# Designing a nanobody against an integron gene cassette protein

The target is a bacterial integron gene cassette protein: MRNLYTKSLEADIRQACNAAGASEPERNRDGILETTLADGETTVVIVPDEALRLVFKQDGKVTGTAALTGHMASPVMIALLLENANI

The starting nanobody, numbered sequentially along its chain: QVQLVESGGGSVQAGGSLRLSCAASGQTSSIKVVGWFRQAPGKEREGVAALFTSGGVTYYADSVKGRFTVSLDNAKNTVYLQMNSLKPEDTALYYCAAALSERIRFLRPESYDYWGQGTQVTVSA

Predicted starting complex, target first:
């Protein structure tokens, strides 16, 4: 399995999920971290690409995508975006 | 106080493009997030896209991802919504909204402090 995350990025994602009250992120079969938000209805796929992308899903359907670039991909900003999935 | 004025709406055939503008005036340095919303007849107002004025964060609803691009021109205090590959279901009254805090629910209209009056976009088949 190819590791798509640096050690520090994965730690930041885990910290952000905890701060936002989301589930402990787990890797799906593609090695991509997924978490379930505090509402129990929204899952978020966290994709490390040119930007850190947060893909929000409800009932298995994508509802929206956020992108964080550069220094904005911090645990605080990730948590803020996870909290705003209460859309 | 902040004032927002949308412009750039109009009628276009499916597959076409439009660029909406949201010009901000007043205490514009206090604006932290600009969101675009739309409301079609008989539907609730829905969030379309948002950006942080500090840069580095954007959000798109899935229905517009890849077709719409939100951007900011700081020198003009203007946020743009570039709408490409337009579809009839994009027909709506489009609003820009400004929030004074980054700690908001981006797609919740209640999170935004200031609103424009809207600009109509009509996409014909």

All structures and binding outcomes here are computer predictions, not measurements.

## CDR2 and CDR3 against the target's strand and helix

Step 1 is V57→L + R108→K. The binder's V57, in CDR2, rests against target M72 and L81, while R108, in CDR3, only grazes target N86 and I87. In terms of binding the target, the pair presumably makes the binder far inferior to the working design, which for now is the starting sequence. No reliable bound structure emerges. Leucine may be too long for the space valine fills, though either mutation could be responsible.

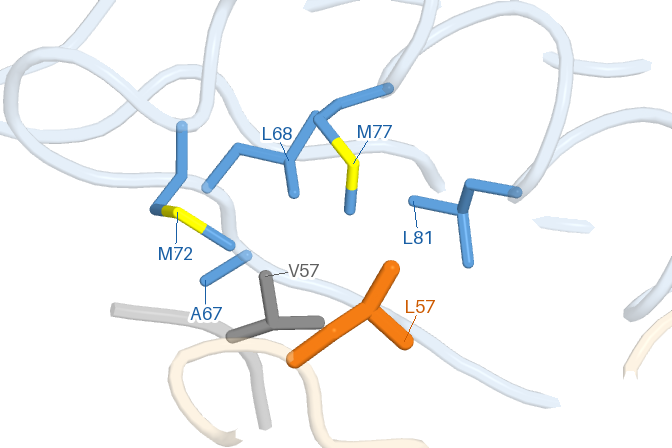
V57→L near target M72, M77 and L81, with the old side chain gray, the new one orange and target residues blue. In every panel, a dashed line is a polar contact in that particular model; the description keeps to bonds found in a majority of the models.

Step 2 is G56→Y + F106→V. The binder's G56, in CDR2, makes a backbone hydrogen bond with target T69, and F106, in CDR3, lies against L80, L81 and N84 of the target's helix. The variant looks like a much worse binder in the prediction and has no dependable placement. Adding a ring in place of glycine could crowd one site, and removing a ring could leave a gap at the other.

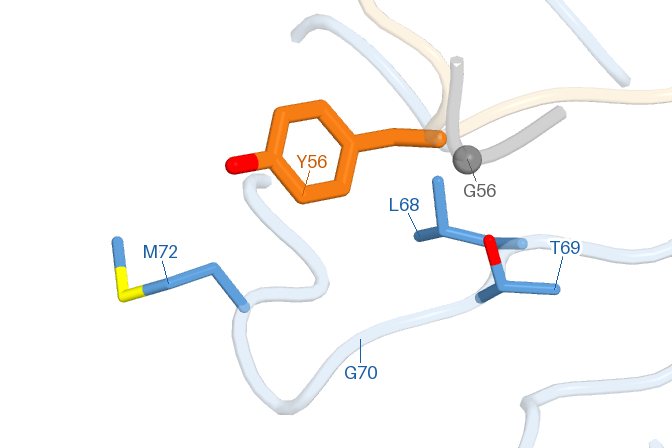
G56→Y beside target L68, T69, G70 and M72.

Step 3 examines Y59→K. This CDR2 tyrosine covers target F56, G64, T65 and A66, all in strands. Predicted binding is greatly diminished, and the complex becomes uncertain. A flat ring suits the shallow surface that glycine and alanine offer, and a flexible, charged lysine is probably a poor substitute.

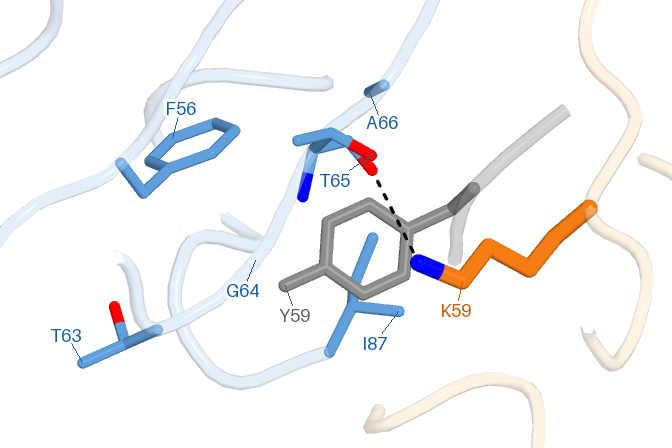
Y59→K near target F56, G64, T65 and A66.

Step 4 is F52→I, at a CDR2 residue that touches target M72 and M77. The computed call is far worse, with no trustworthy binding arrangement. Methionines mold well around aromatic rings. Isoleucine is also hydrophobic, so the loss suggests that reach and shape matter here too.

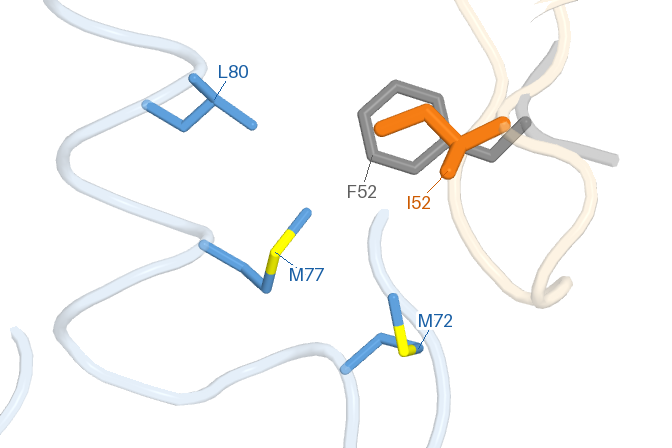
F52→I facing target M72, M77 and L80.

Step 5, F52→N, changes the same ring between the same two target methionines. Once it is in the sequence, affinity is expected to be much lower, and the binder finds no convincing position. Asparagine is both smaller and polar, so it likely leaves this greasy patch poorly covered.

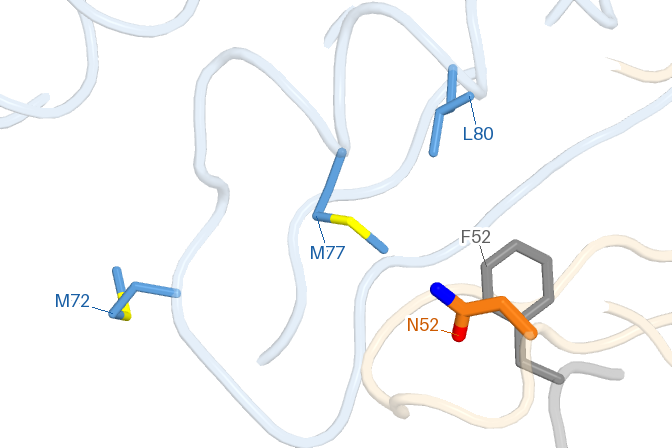
F52→N facing target M72, M77 and L80.

Step 6 is G55→V + R105→N. The binder's G55, in CDR2, brushes target M72, and R105, in CDR3, leans on target N86. Incorporating both is predicted to reduce affinity sharply, and the bound structure is unresolved. Valine may strain a turn that suits glycine, or asparagine may lack arginine's reach. The starting sequence remains the working design.

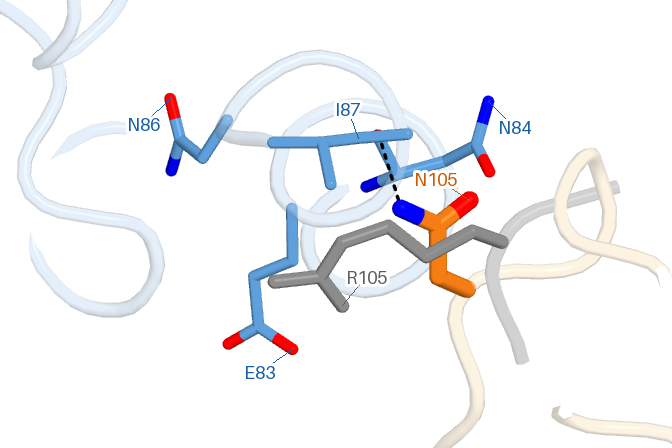
R105→N near target E83, N84, N86 and I87.

## Backbone contacts and the target's C-terminus

Step 7 is T58→E + I104→V. Both binder residues bond through the backbone, T58 in CDR2 to target A67 and I104 in CDR3 to target N84. For binding, the pair presumably makes this variant superior to the working design, and both mutations are carried forward. The two hydrogen bonds persist, and the binder's F52 gains a contact with target L80. Backbone bonds can survive a change of side chain, which may explain the tolerance. The gain could reflect a snugger fit against the helix, but neither mutation can be credited alone.

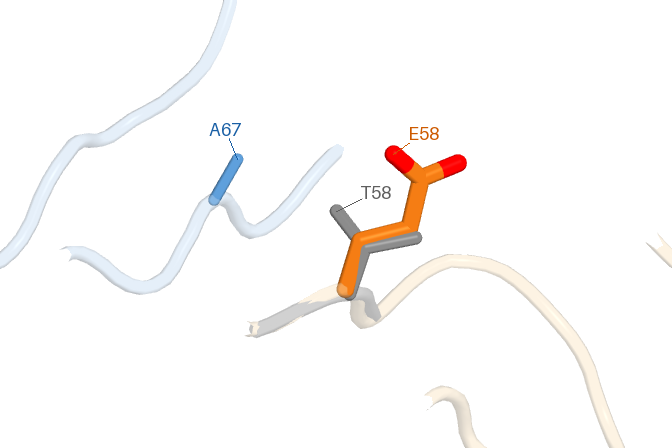
T58→E beside target A67.

Step 8 is L107→V, at a CDR3 residue with no consistent target contact. The variant looks like a better binder in the model and becomes the working design. V107 now meets I87, the target's C-terminal residue, while the binder's R105 gives up its own contact there. The shorter side chain may let the chain end settle more comfortably against CDR3.

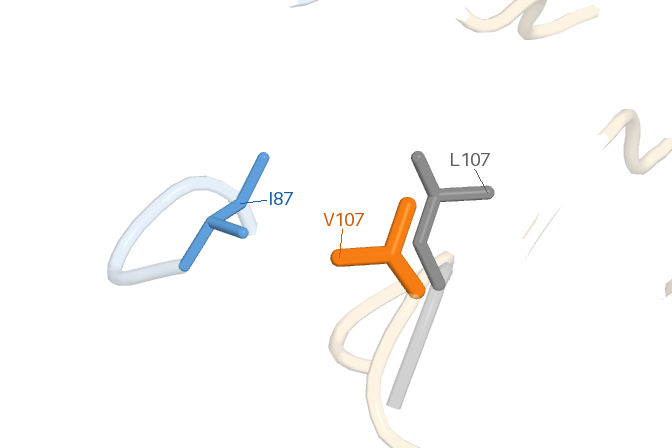
L107→V next to target I87.

Step 9 examines E102→I + V107→L. In CDR3, E102 has a backbone hydrogen bond to target N84, and V107 touches target I87. Modelled binding is strongly diminished. I102 reaches target L80 but lacks the bond to N84, L107 keeps contact with I87, and the binder's V57 loses touch with target M77. The missing hydrogen bond may be costly, as may undoing the previous step's gain. An added hydrophobic contact does not guarantee a better prediction.

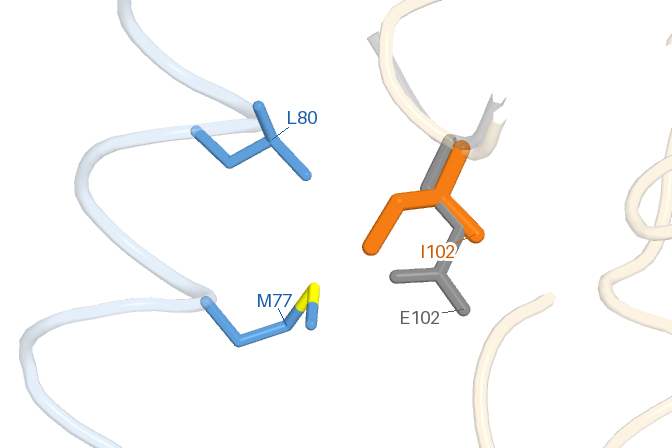
E102→I near target M77 and L80.

## The strand face and the helix face

Step 10 is Y59→N, at the binder's ring over target F56, G64, T65 and A66. The predicted call is far worse, without a credible complex. Asparagine is neutral, so lysine's charge is unlikely to be the whole story in step 3. Both replacements remove the broad ring, the simplest shared explanation.

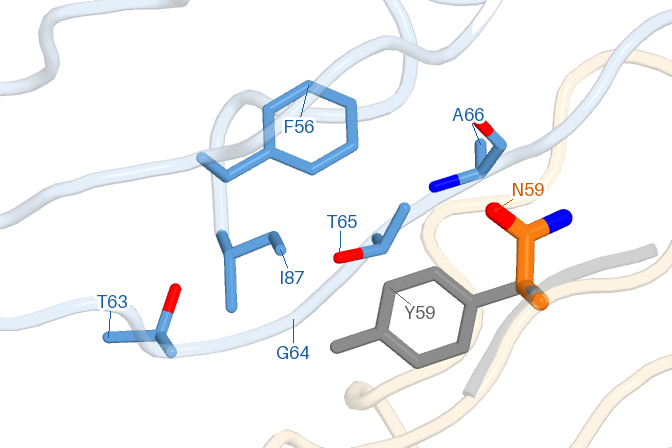
Y59→N laid onto the earlier design's pose, near target F56, G64, T65 and A66.

Step 11 is E102→V + R108→K. The binder's E102 bonds through its backbone to target N84, and R108 has only a glancing contact with target N86. Once both are in the sequence, computed affinity is higher, and this becomes the working design. V102 touches target L80 while keeping the N84 bond, and K108 reaches target I87. The binder's V57 loses target M77 as in step 9, so that loss hardly explains the earlier drop. Gaining L80 without sacrificing the bond plausibly helps, though lysine may contribute. Its presence here also shifts suspicion in step 1 toward V57→L.

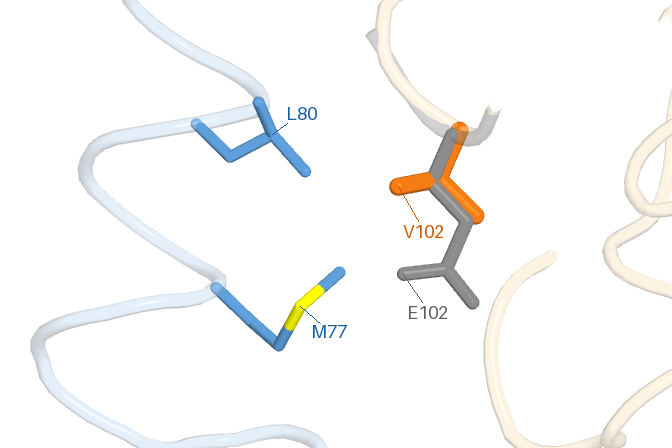
E102→V near target M77 and L80.

Step 12 is V57→F + F106→N. At this point the binder's V57 touches target M72, and F106 touches target L81. Incorporating the pair is expected to reduce affinity severely, and no reliable docking results. Phenylalanine may overfill the space at 57, while asparagine removes a hydrophobic partner for the helix. Either could be enough.

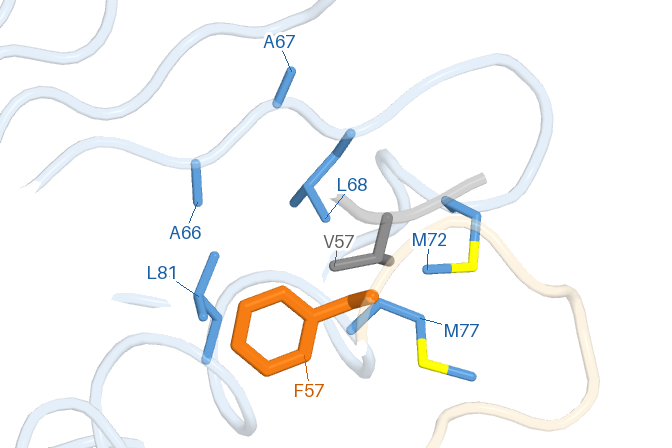
V57→F among target A66, L68, M72, M77 and L81.

Step 13 is R103→T + F106→M, both in CDR3. The binder's R103 lies along target L80 and forms a salt bridge with target E83, and F106 sits against target L81. In binding terms, the pair presumably leaves the binder far inferior to the working design. Its placement is uncertain. Threonine has neither the length nor the charge for arginine's two jobs, and methionine lacks phenylalanine's rigid face, but their effects cannot be separated.

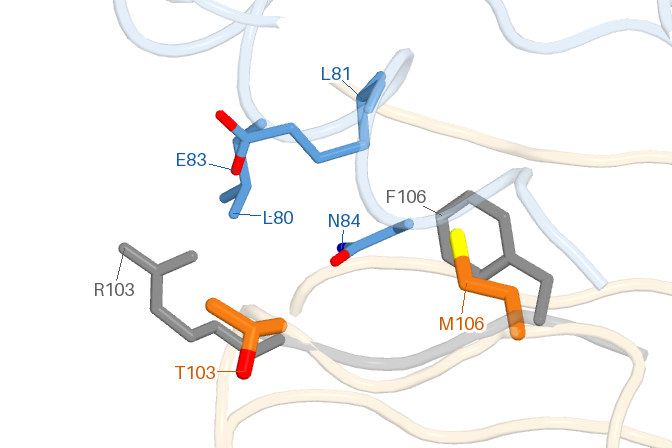
R103→T + F106→M laid onto the earlier design's pose, by target L80, L81, E83 and N84.

Step 14 is G56→E + Y59→F. The binder's G56 pairs its backbone with target T69, and Y59 covers target G64, T65 and A66. The variant looks like a much worse binder by prediction. F59 keeps those three contacts, and E56 keeps the backbone bond while pressing against target L68, M72 and M77. However, the binder's F52 and V57 both lose target M72, and R105 loses target N84. Glutamate seems to intrude on a hydrophobic patch and displace better partners, although the missing tyrosine hydroxyl could also matter.

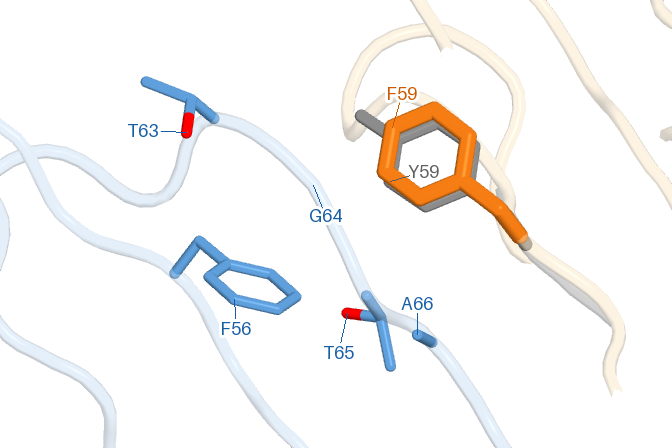
Y59→F over target F56, G64, T65 and A66.

## The helix end and the methionine patch

Step 15 examines V104→T + R105→H. The binder's V104 has a backbone hydrogen bond to target N84, and R105 contacts target N84 and I87. Predicted binding is heavily diminished, with no well-defined complex. Threonine keeps valine's shape but adds polarity, while histidine is shorter than arginine and mostly uncharged. Losing arginine would fit step 6, but both steps include another mutation.

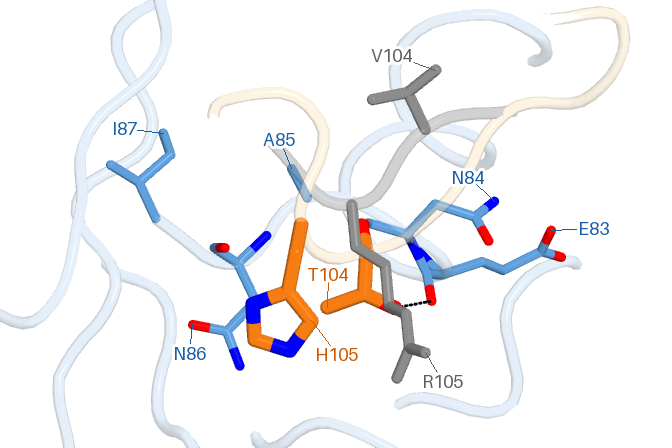
V104→T + R105→H near target N84, A85, N86 and I87.

Step 16 is V102→D, at the binder residue that touches target L80 and bonds through its backbone to target N84. The computed call is better, and D102 joins the working design. It keeps both interactions. Elsewhere the binder's F52 gains target L80, and R105 trades its contact with target N84 for contact with A85 and a hydrogen bond to that residue's backbone. Position 102 evidently need not be hydrophobic. Valine and aspartate are both shorter than glutamate and both keep the bond that the isoleucine variant lacks, so a compact residue may help seat the loop.

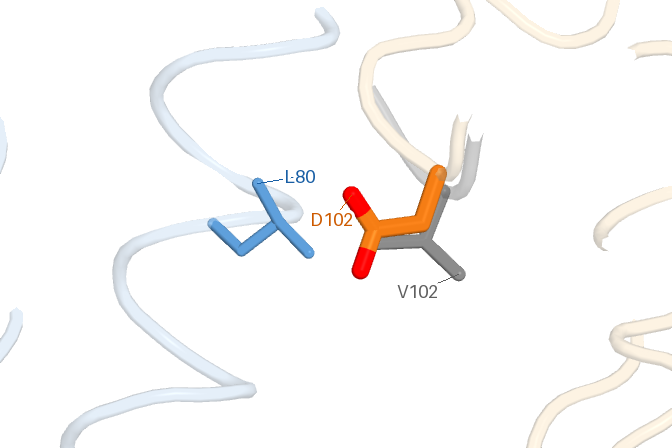
V102→D beside target L80.

Step 17 is V57→Y, where the binder's valine nestles against target M72 and L81. Once tyrosine is in the sequence, affinity is predicted to be far lower, and no believable bound structure forms. This mutation stands alone, and it agrees with the variants carrying leucine or phenylalanine here. The space probably has little room for more than valine.

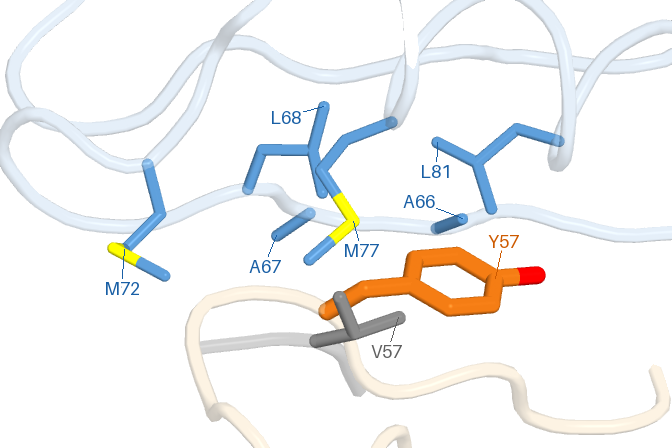
V57→Y among target A66, L68, M72, M77 and L81.

Step 18 is F52→M + R105→K. The binder's F52 now spans target M72, M77, L80 and L81, while R105 lies against target A85 and I87 and hydrogen-bonds to both backbones. Incorporating the pair is predicted to reduce affinity greatly. M52 retains only M77, and K105 shifts to target N84 and N86 without those hydrogen bonds. The binder's D102 also loses its bond to N84. New contacts, from binder V57 to target M77 and from binder Y59 and V107 to target I87, do not compensate. Keeping hydrophobicity and charge seems insufficient without the ring's breadth or arginine's several hydrogen-bond donors, though the blame cannot be divided.

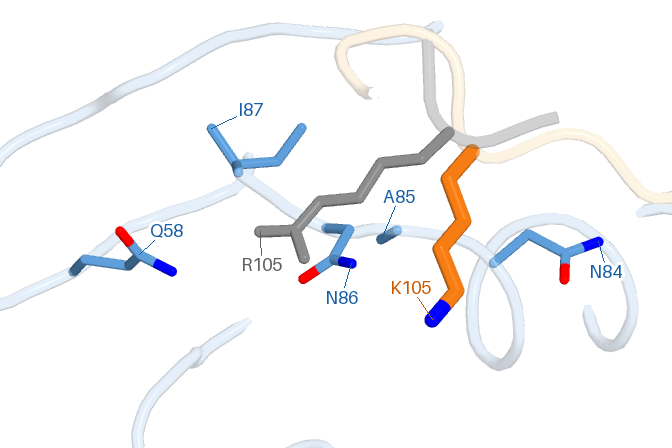
R105→K near target N84, A85, N86 and I87.

## The whole interface

The best design is the one from step 16, carrying T58→E + E102→D + I104→V + L107→V + R108→K. It is predicted to bind far better than the start, with a confidently modelled interface.

Its sequence is: QVQLVESGGGSVQAGGSLRLSCAASGQTSSIKVVGWFRQAPGKEREGVAALFTSGGVEYYADSVKGRFTVSLDNAKNTVYLQMNSLKPEDTALYYCAAALSDRVRFVKPESYDYWGQGTQVTVSA

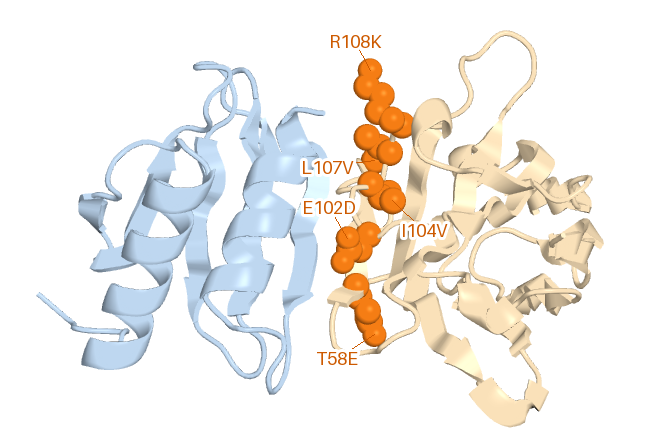
The whole final complex, with the target pale blue, the binder pale orange and side chains that differ from the start as orange spheres.

The predictions favor a binder that pairs with the target's strand edge while covering its neighboring hydrophobic patch. Binder G56, E58, Y60 and D62 make backbone bonds to target T69, A67, T65 and T63, respectively. Alongside them, the favored side chains are a broad ring at 59 over target G64 to A66, phenylalanine at 52 across target M72, M77, L80 and L81, and a small hydrophobic residue such as valine at 57.

Along the helix, the predictions favor compact residues at binder 102 and 104 that preserve backbone bonds to target N84, with aspartate the best tried at 102. They also favor arginine at 103 for target E83, arginine at 105 for the backbone of target A85 and I87, and phenylalanine at 106 against target L81, although those three were only changed in pairs. Valine is preferred to leucine at 107, even though neither it nor K108 is among the best design's main contacts.

The changes to avoid, on these predictions, are removing the ring at binder 52 or 59 and enlarging 57. Evidence from paired mutations also argues against replacing the glycines at 55 and 56, or substituting the two arginines or F106, even with residues of similar charge or hydrophobicity.